Mutations in a minibinder against a Paenibacillus lautus NERD domain protein

The binder covered a surface formed mainly by strands and an adjoining loop of the target, a NERD domain-containing protein from Paenibacillus lautus. The site mixed tyrosines and valines with polar and charged residues. All structures and binding effects were computational predictions, and none was measured.

Target sequence: MMAISAPSTEDPNYIYKNVELIHENIKVEIEEIRVQNNGVFIIVRKNRSGYIVGSENDEVWNQYKQTGDKVNPKTLRNPMAITRIHTFVLAKNLAEIGCRMWVQGIVVFTHPTVELDVRLKKNSNTAVLTANHLNEFVSNYEPRDIIDNQQITKIRDWLNGLNNK

Starting binder, 82 residues in three helices: DDESAETAVRRRPAERFFRRLFRILRRLARRGNLPEALKILRIMISLFRRQARRYPGRSTAFLRFLRSALRRALRIVRRAAQ

Predicted structure:
Amino acid sequence: MMAISAPSTEDPNYIYKNVELIHENIKVEIEEIRVQNNGVFIIVRKNRSGYIVGSENDEVWNQYKQTGDKVNPKTLRNPMAITRIHTFVLAKNLAEIGCRMWVQGIVVFTHPTVELDVRLKKNSNTAVLTANHLNEFVSNYEPRDIIDNQQITKIRDWLNGLNNK
Amino acid sequence: DDESAETAVRRRPAERFFRRLFRILRRLARRGNLPEALKILRIMISLFRRQARRYPGRSTAFLRFLRSALRRALRIVRRAAQ
Repeated sequence: MMAISAPSTEDPNYIYKNVELIHENIKVEIEEIRVQNNGVFIIVRKNRSGYIVGSENDEVWNQYKQTGDKVNPKTLRNPMAITRIHTFVLAKNLAEIGCRMWVQGIVVFTHPTVELDVRLKKNSNTAVLTANHLNEFVSNYEPRDIIDNQQITKIRDWLNGLNNK
Repeated sequence: DDESAETAVRRRPAERFFRRLFRILRRLARRGNLPEALKILRIMISLFRRQARRYPGRSTAFLRFLRSALRRALRIVRRAAQ
């Protein structure tokens, strides 16, 4: 848990799911947005097992799934690409409401046995993690600029208006 | 050996998976299942090539480990085929 004065990374009031946004002609459905006092995050989850190997600029990553003594080669599209599109669209929407802010994209592999061998560029703008590292990453995230509560409140109000059920 | 912290972090899953592939290959060869052992060998070759592309023109301890395991895997398959 974070310090008492900060919300936890698991606070439901800071998590927005299945948010439809548009920027120019780009329409996306963003699986998960977290708005916290230390940042705005987009989380793209992948439930893939096995050994996954690839590099940041690859269009396709390799996956090797083991069942007993059989190993089945598979592929997946590099999830960093769709994540970057989602962060771009959200960041543009935030700028339109006066809340220019860095949106941090995170690809999370959720299968408990997954083994990642993914090489990212130095200073990549997108994180690739296993699920057990997500909370630590978000909690320890250090934004470049100080984020004030007015911006966070405005972003949350805006998102609440979109998800008003 | 002379690996950096970044290199060490990235190698750990690759070394673990390569060791697992070797154990599977050895088990398959011992059971006389040469076709499946050859499939594992092809995967090991493909993975070695990918890792070698990450370290062009270098002979790191990591690449030497993979190459050695691959050579041992080749010997096992050849003996099983005799």

Each candidate carried mutations in the binder and was compared with the parent, the best design up to that point. The parent was replaced only when a candidate improved on it.

The first candidate combined Phe17Tyr and Arg20Phe in helix 1. Phe17 had rested against target Tyr51 and Tyr64, and Arg20 had formed a salt bridge with target Glu115. This binder was predicted to bind less well than the parent. Tyr17 kept both aromatic neighbours, while Phe20 lost the bridge and met target Gln66. Either mutation could have been responsible.

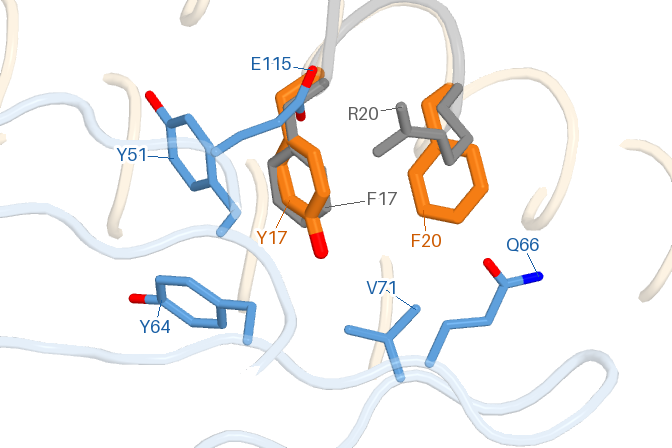
Phe17Tyr and Arg20Phe near target Tyr51, Tyr64, Gln66 and Glu115, with old side chains gray, new ones orange and target residues blue. Here and below, any dashes link polar atoms that lie close in one sampled model; the description keeps to bonds found in a majority of the models.

Arg16Trp replaced another salt-bridge partner of target Glu115. It produced no shift in predicted binding. Trp16 found no lasting contact, so this bridge appeared dispensable.

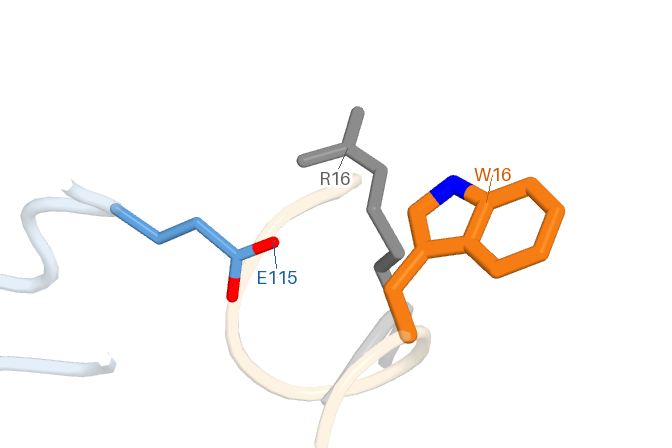
Arg16Trp near target Glu115.

Arg54Gln and Tyr55Phe changed the end of helix 2. Arg54 had bonded to target Asp117 and the Gly54 backbone, and Tyr55 had hydrogen-bonded to target Arg119. The pair was computed to be neutral. Gln54 merely lay against Arg119 and Phe55 disengaged, suggesting that these polar bonds added little net benefit.

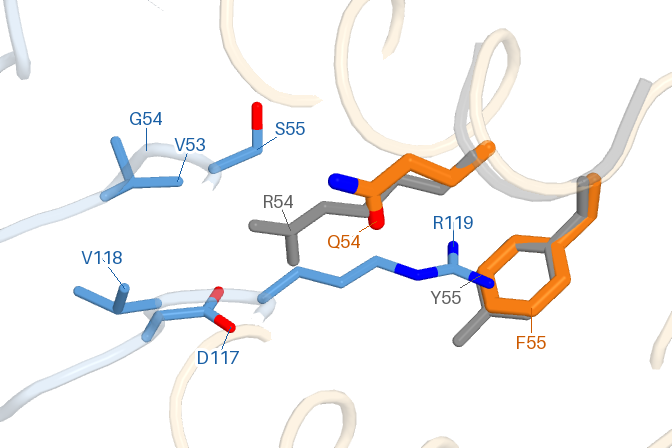
Arg54Gln and Tyr55Phe near target Gly54, Asp117 and Arg119.

Arg10Ala was paired with Ser46Lys. Arg10 had hydrogen-bonded to the target Val118 backbone beside the like-charged Arg119, and Ser46 had grazed target Tyr64. The candidate was predicted to bind as well as the parent. Both new side chains made only marginal contact, so Arg10 seemed unnecessary.

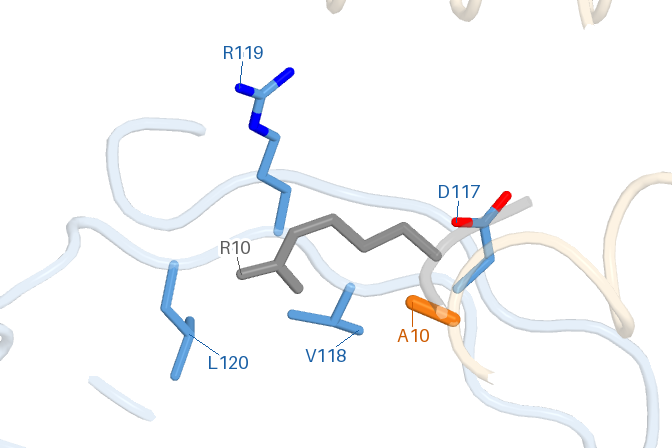
Arg10Ala near target Asp117, Val118 and Arg119.

Arg50Ile replaced a helix 2 residue that lay against target Val53 and formed a salt bridge with target Asp58. Predicted binding improved, and this candidate became the parent. Ile50 kept the Val53 contact without the bridge, and binder Gln51 gained a hydrogen bond to target Tyr51. A compact hydrophobic side chain probably suited the valine better than a flexible, charged one.

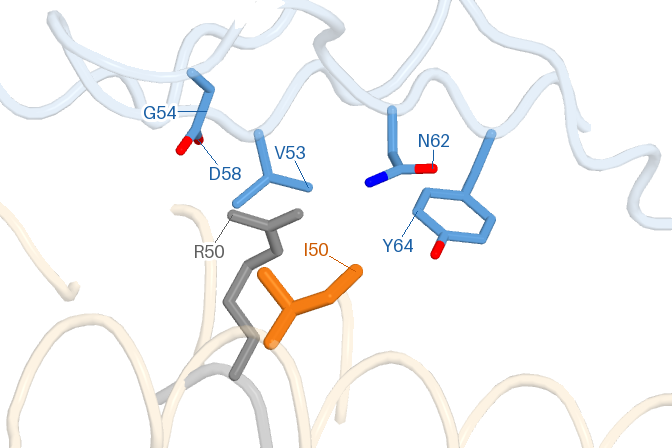
Arg50Ile near target Val53, Asp58 and Tyr64.

Arg10Ser and Arg27Glu came next. In this parent Arg10 only brushed target Asp117, while Arg27 formed a salt bridge with target Asp69. The mutations were neutral for modelled binding. Neither new residue held a contact, and the tolerated charge reversal suggested that the bridge mattered little.

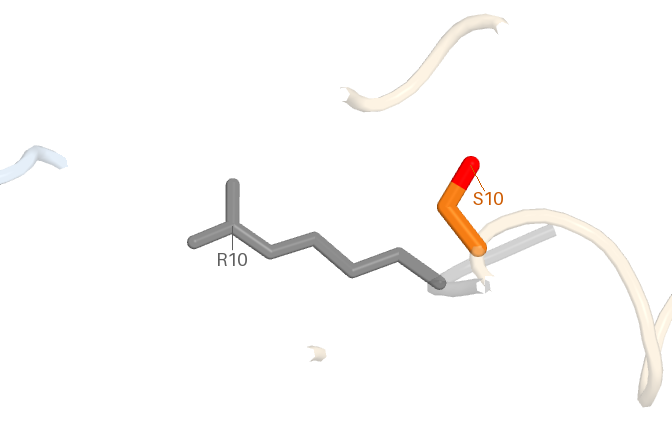
Arg10Ser, with no target residue close enough to be drawn.

Arg54Asp and Tyr55Asn altered the residues bonded to target Gly54 and Asp117 and resting on target Arg119, respectively. Predicted binding matched that of the parent. Both shorter side chains nearly lost touch with the target, while binder Arg53 gained a possibly compensating salt bridge to target Asp58.

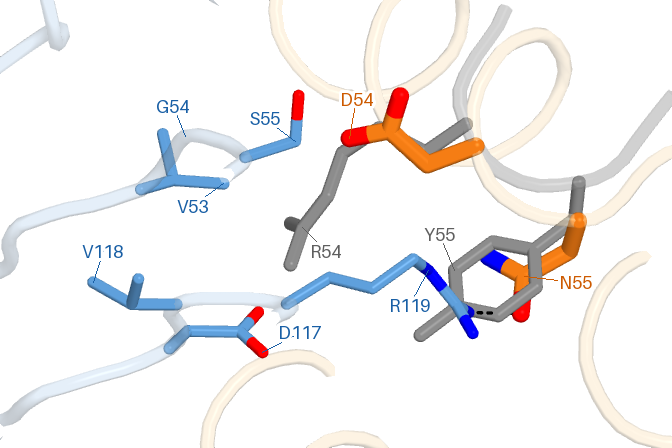
Arg54Asp and Tyr55Asn near target Gly54, Ser55, Asp117 and Arg119.

Arg54Leu alone removed the side chain that bonded to target Gly54 and Asp117. No shift in binding was predicted. Leu54 settled against target Gly54 and Ser55, and the bridge from binder Arg53 reappeared. Position 54 evidently did not require a charge.

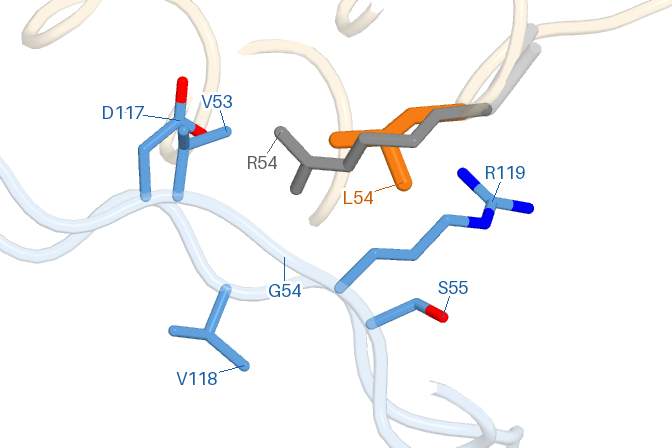
Arg54Leu near target Gly54, Ser55 and Asp117.

Ser46Glu lengthened a side chain that had just reached target Tyr64. It was a neutral mutation in the predictions. Glu46 hydrogen-bonded to the tyrosine, but the cost of shedding water from a carboxylate may have offset the gain.

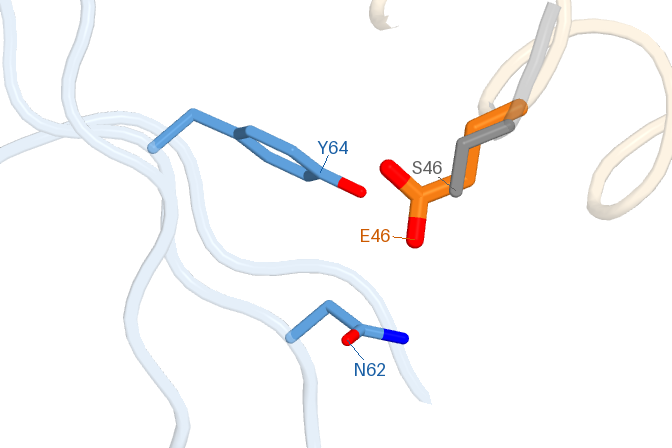
Ser46Glu near target Asn62 and Tyr64.

Ile24Thr changed a helix 1 residue that lay against target Gln66 and Asp69. The binder was expected to bind about as well as the parent. Thr24 retained the Asp69 contact and hydrogen-bonded to Gln66, so these polar neighbours seemed to accept either side chain.

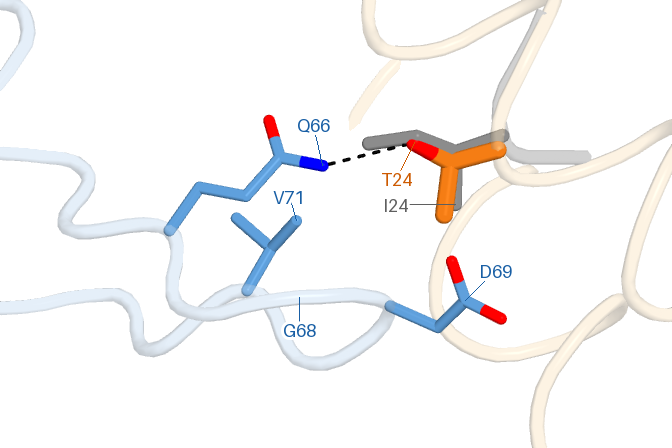
Ile24Thr near target Gln66 and Asp69.

Arg20Tyr was combined with Ile40Glu. Arg20 had contacted target Gln66 and Glu115, and Ile40, in helix 2, had covered target Val71. Predicted binding fell sharply. Tyr20 lay against Gln66 and Val71, Glu40 scarcely reached Val71 and Asp69, and binder Ile24 and Leu28 each lost a contact. A carboxylate between a valine and an aspartate was a plausible cause, although the tyrosine could also have contributed.

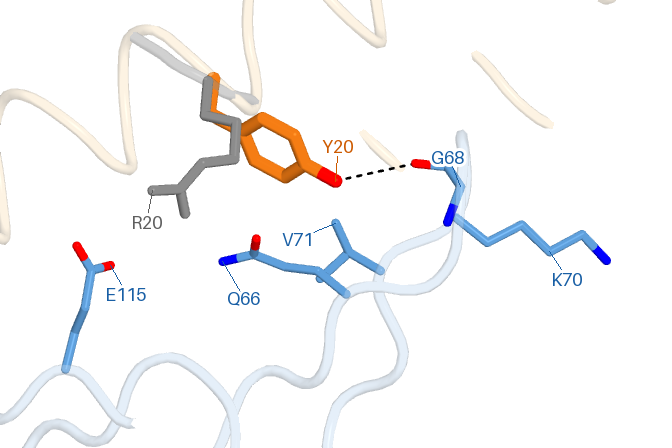
Arg20Tyr near target Gln66, Val71 and Glu115.

Phe17Leu and Arg54Gln replaced the ring touching target Tyr51 and Tyr64 and the arginine bonded to target Gly54 and Asp117. Together they were a downgrade for predicted binding. Leu17 kept Tyr51 but lost Tyr64, while Gln54 still hydrogen-bonded to the Gly54 backbone. Because position 54 had tolerated several substitutions, including glutamine, the loss of phenylalanine was the likelier cause.

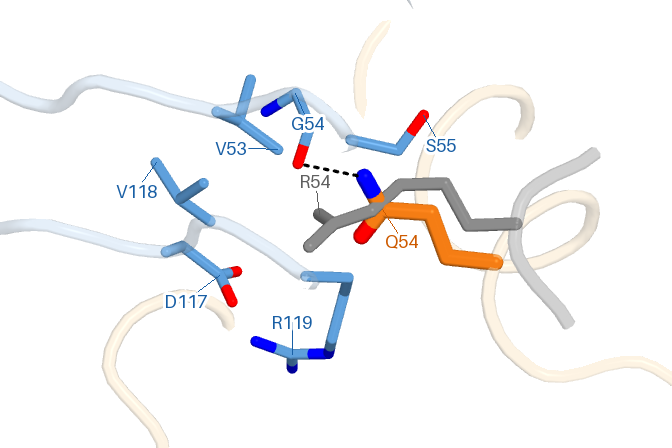
Arg54Gln near target Gly54, Asp117 and Arg119.

Arg31Met and Arg54Met removed salt bridges to target Asp69 and Asp117, respectively. The candidate was predicted to bind as well as the parent. Met31 made no stable contact and Met54 rested on target Val53 and Gly54, again suggesting that neither bridge was essential.

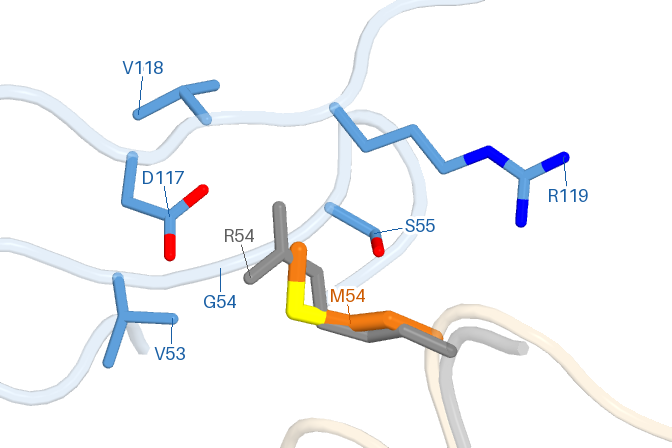
Arg54Met near target Val53, Gly54 and Asp117.

Arg27Gly and Arg31Gly removed both salt-bridge partners of target Asp69. Computed binding did not shift. Neither glycine engaged the target, and binder Leu28 also lost its Asp69 contact. Ion pairs on this loop probably gained little over interactions with water.

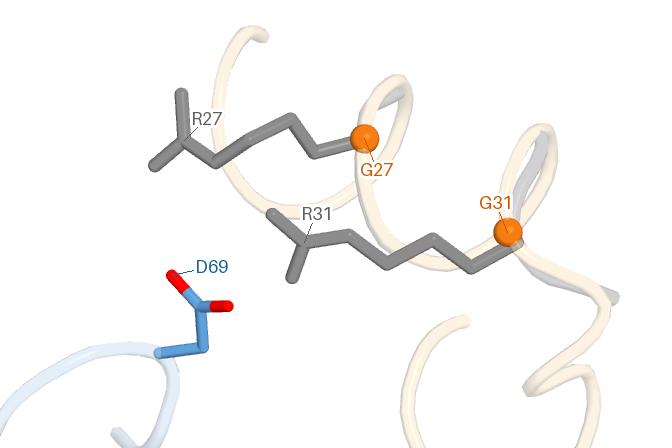
Arg27Gly and Arg31Gly near target Asp69.

Asp2Glu changed a residue near the binder's N-terminus with no persistent target contact. It was predicted to be neutral. Glu2 likewise stayed off the interface and kept the same charge.

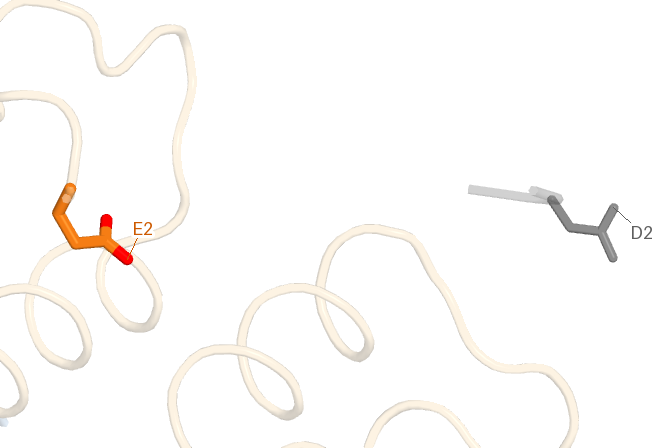
Asp2Glu, with the old binder laid onto the new pose and no target residue close enough to be drawn.

Arg20Glu and Arg27Lys changed the salt-bridge partners of target Glu115 and Asp69, respectively. Predicted binding was on a par with the parent. Lys27 preserved its bridge, while Glu20 lost Glu115 and hydrogen-bonded to target Gln66. Loss of that bridge alone was therefore unlikely to explain the earlier declines with aromatic residues at position 20.

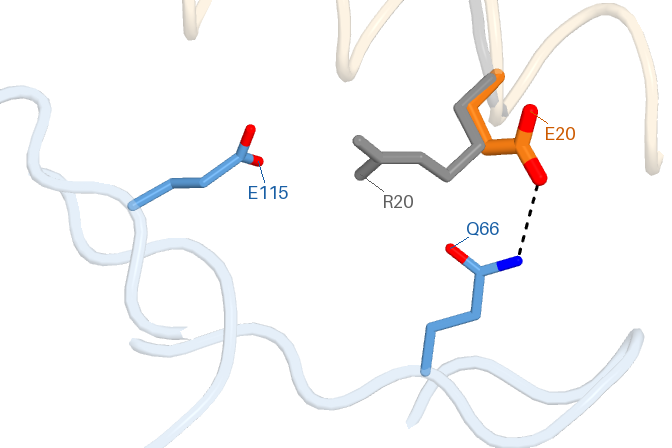
Arg20Glu near target Gln66 and Glu115.

Pro13Thr was paired with Leu74Glu. Pro13, in helix 1, had lightly touched target Tyr51, Leu116 and Asp117, while Leu74, in helix 3, had no steady contact. The result was an improvement in predicted binding, and both mutations were kept. Thr13 sat against target Tyr51 and Glu115, binder Arg10 came to rest on target Asp117 and Arg119, and Glu74 remained off the interface. Replacing proline may have let helix 1 seat more closely, but neither mutation was tested alone.

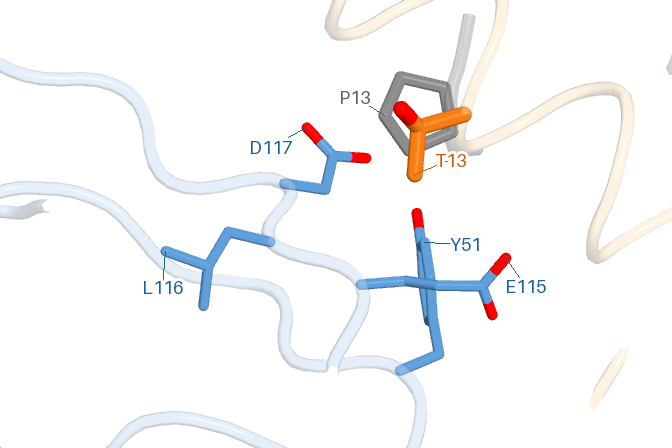
Pro13Thr near target Tyr51, Glu115, Leu116 and Asp117.

This candidate, carrying Pro13Thr, Arg50Ile and Leu74Glu, was the best overall. It was predicted to bind better than the starting design, with a confidently modelled interface.

Final binder: DDESAETAVRRRTAERFFRRLFRILRRLARRGNLPEALKILRIMISLFRIQARRYPGRSTAFLRFLRSALRRAERIVRRAAQ

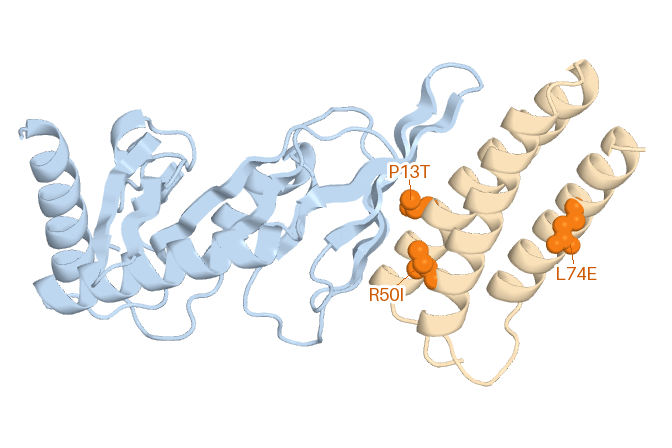
The final complex, with the target pale blue, the binder pale orange and side chains that differ from the start as orange spheres.

Overall, the predictions favored hydrophobic coverage of the target's tyrosines and valines. Binder Phe17 spanned target Tyr51 and Tyr64, Ile40 covered target Val71, and Ile50 was preferred to arginine against target Val53. Binder Leu21, Ile43 and Leu47 completed this patch but were never varied. Threonine at position 13 was favored in combination with Glu74.

The surrounding polar contacts appeared more forgiving. Binder positions 10, 16, 24, 27, 31, 46, 54 and 55 accepted substitutions, and extra hydrogen bonds or salt bridges did not by themselves raise predicted binding. The predictions argued against tyrosine or leucine at position 17, aromatic residues at 20 and glutamate at 40, although each was tested only alongside another mutation.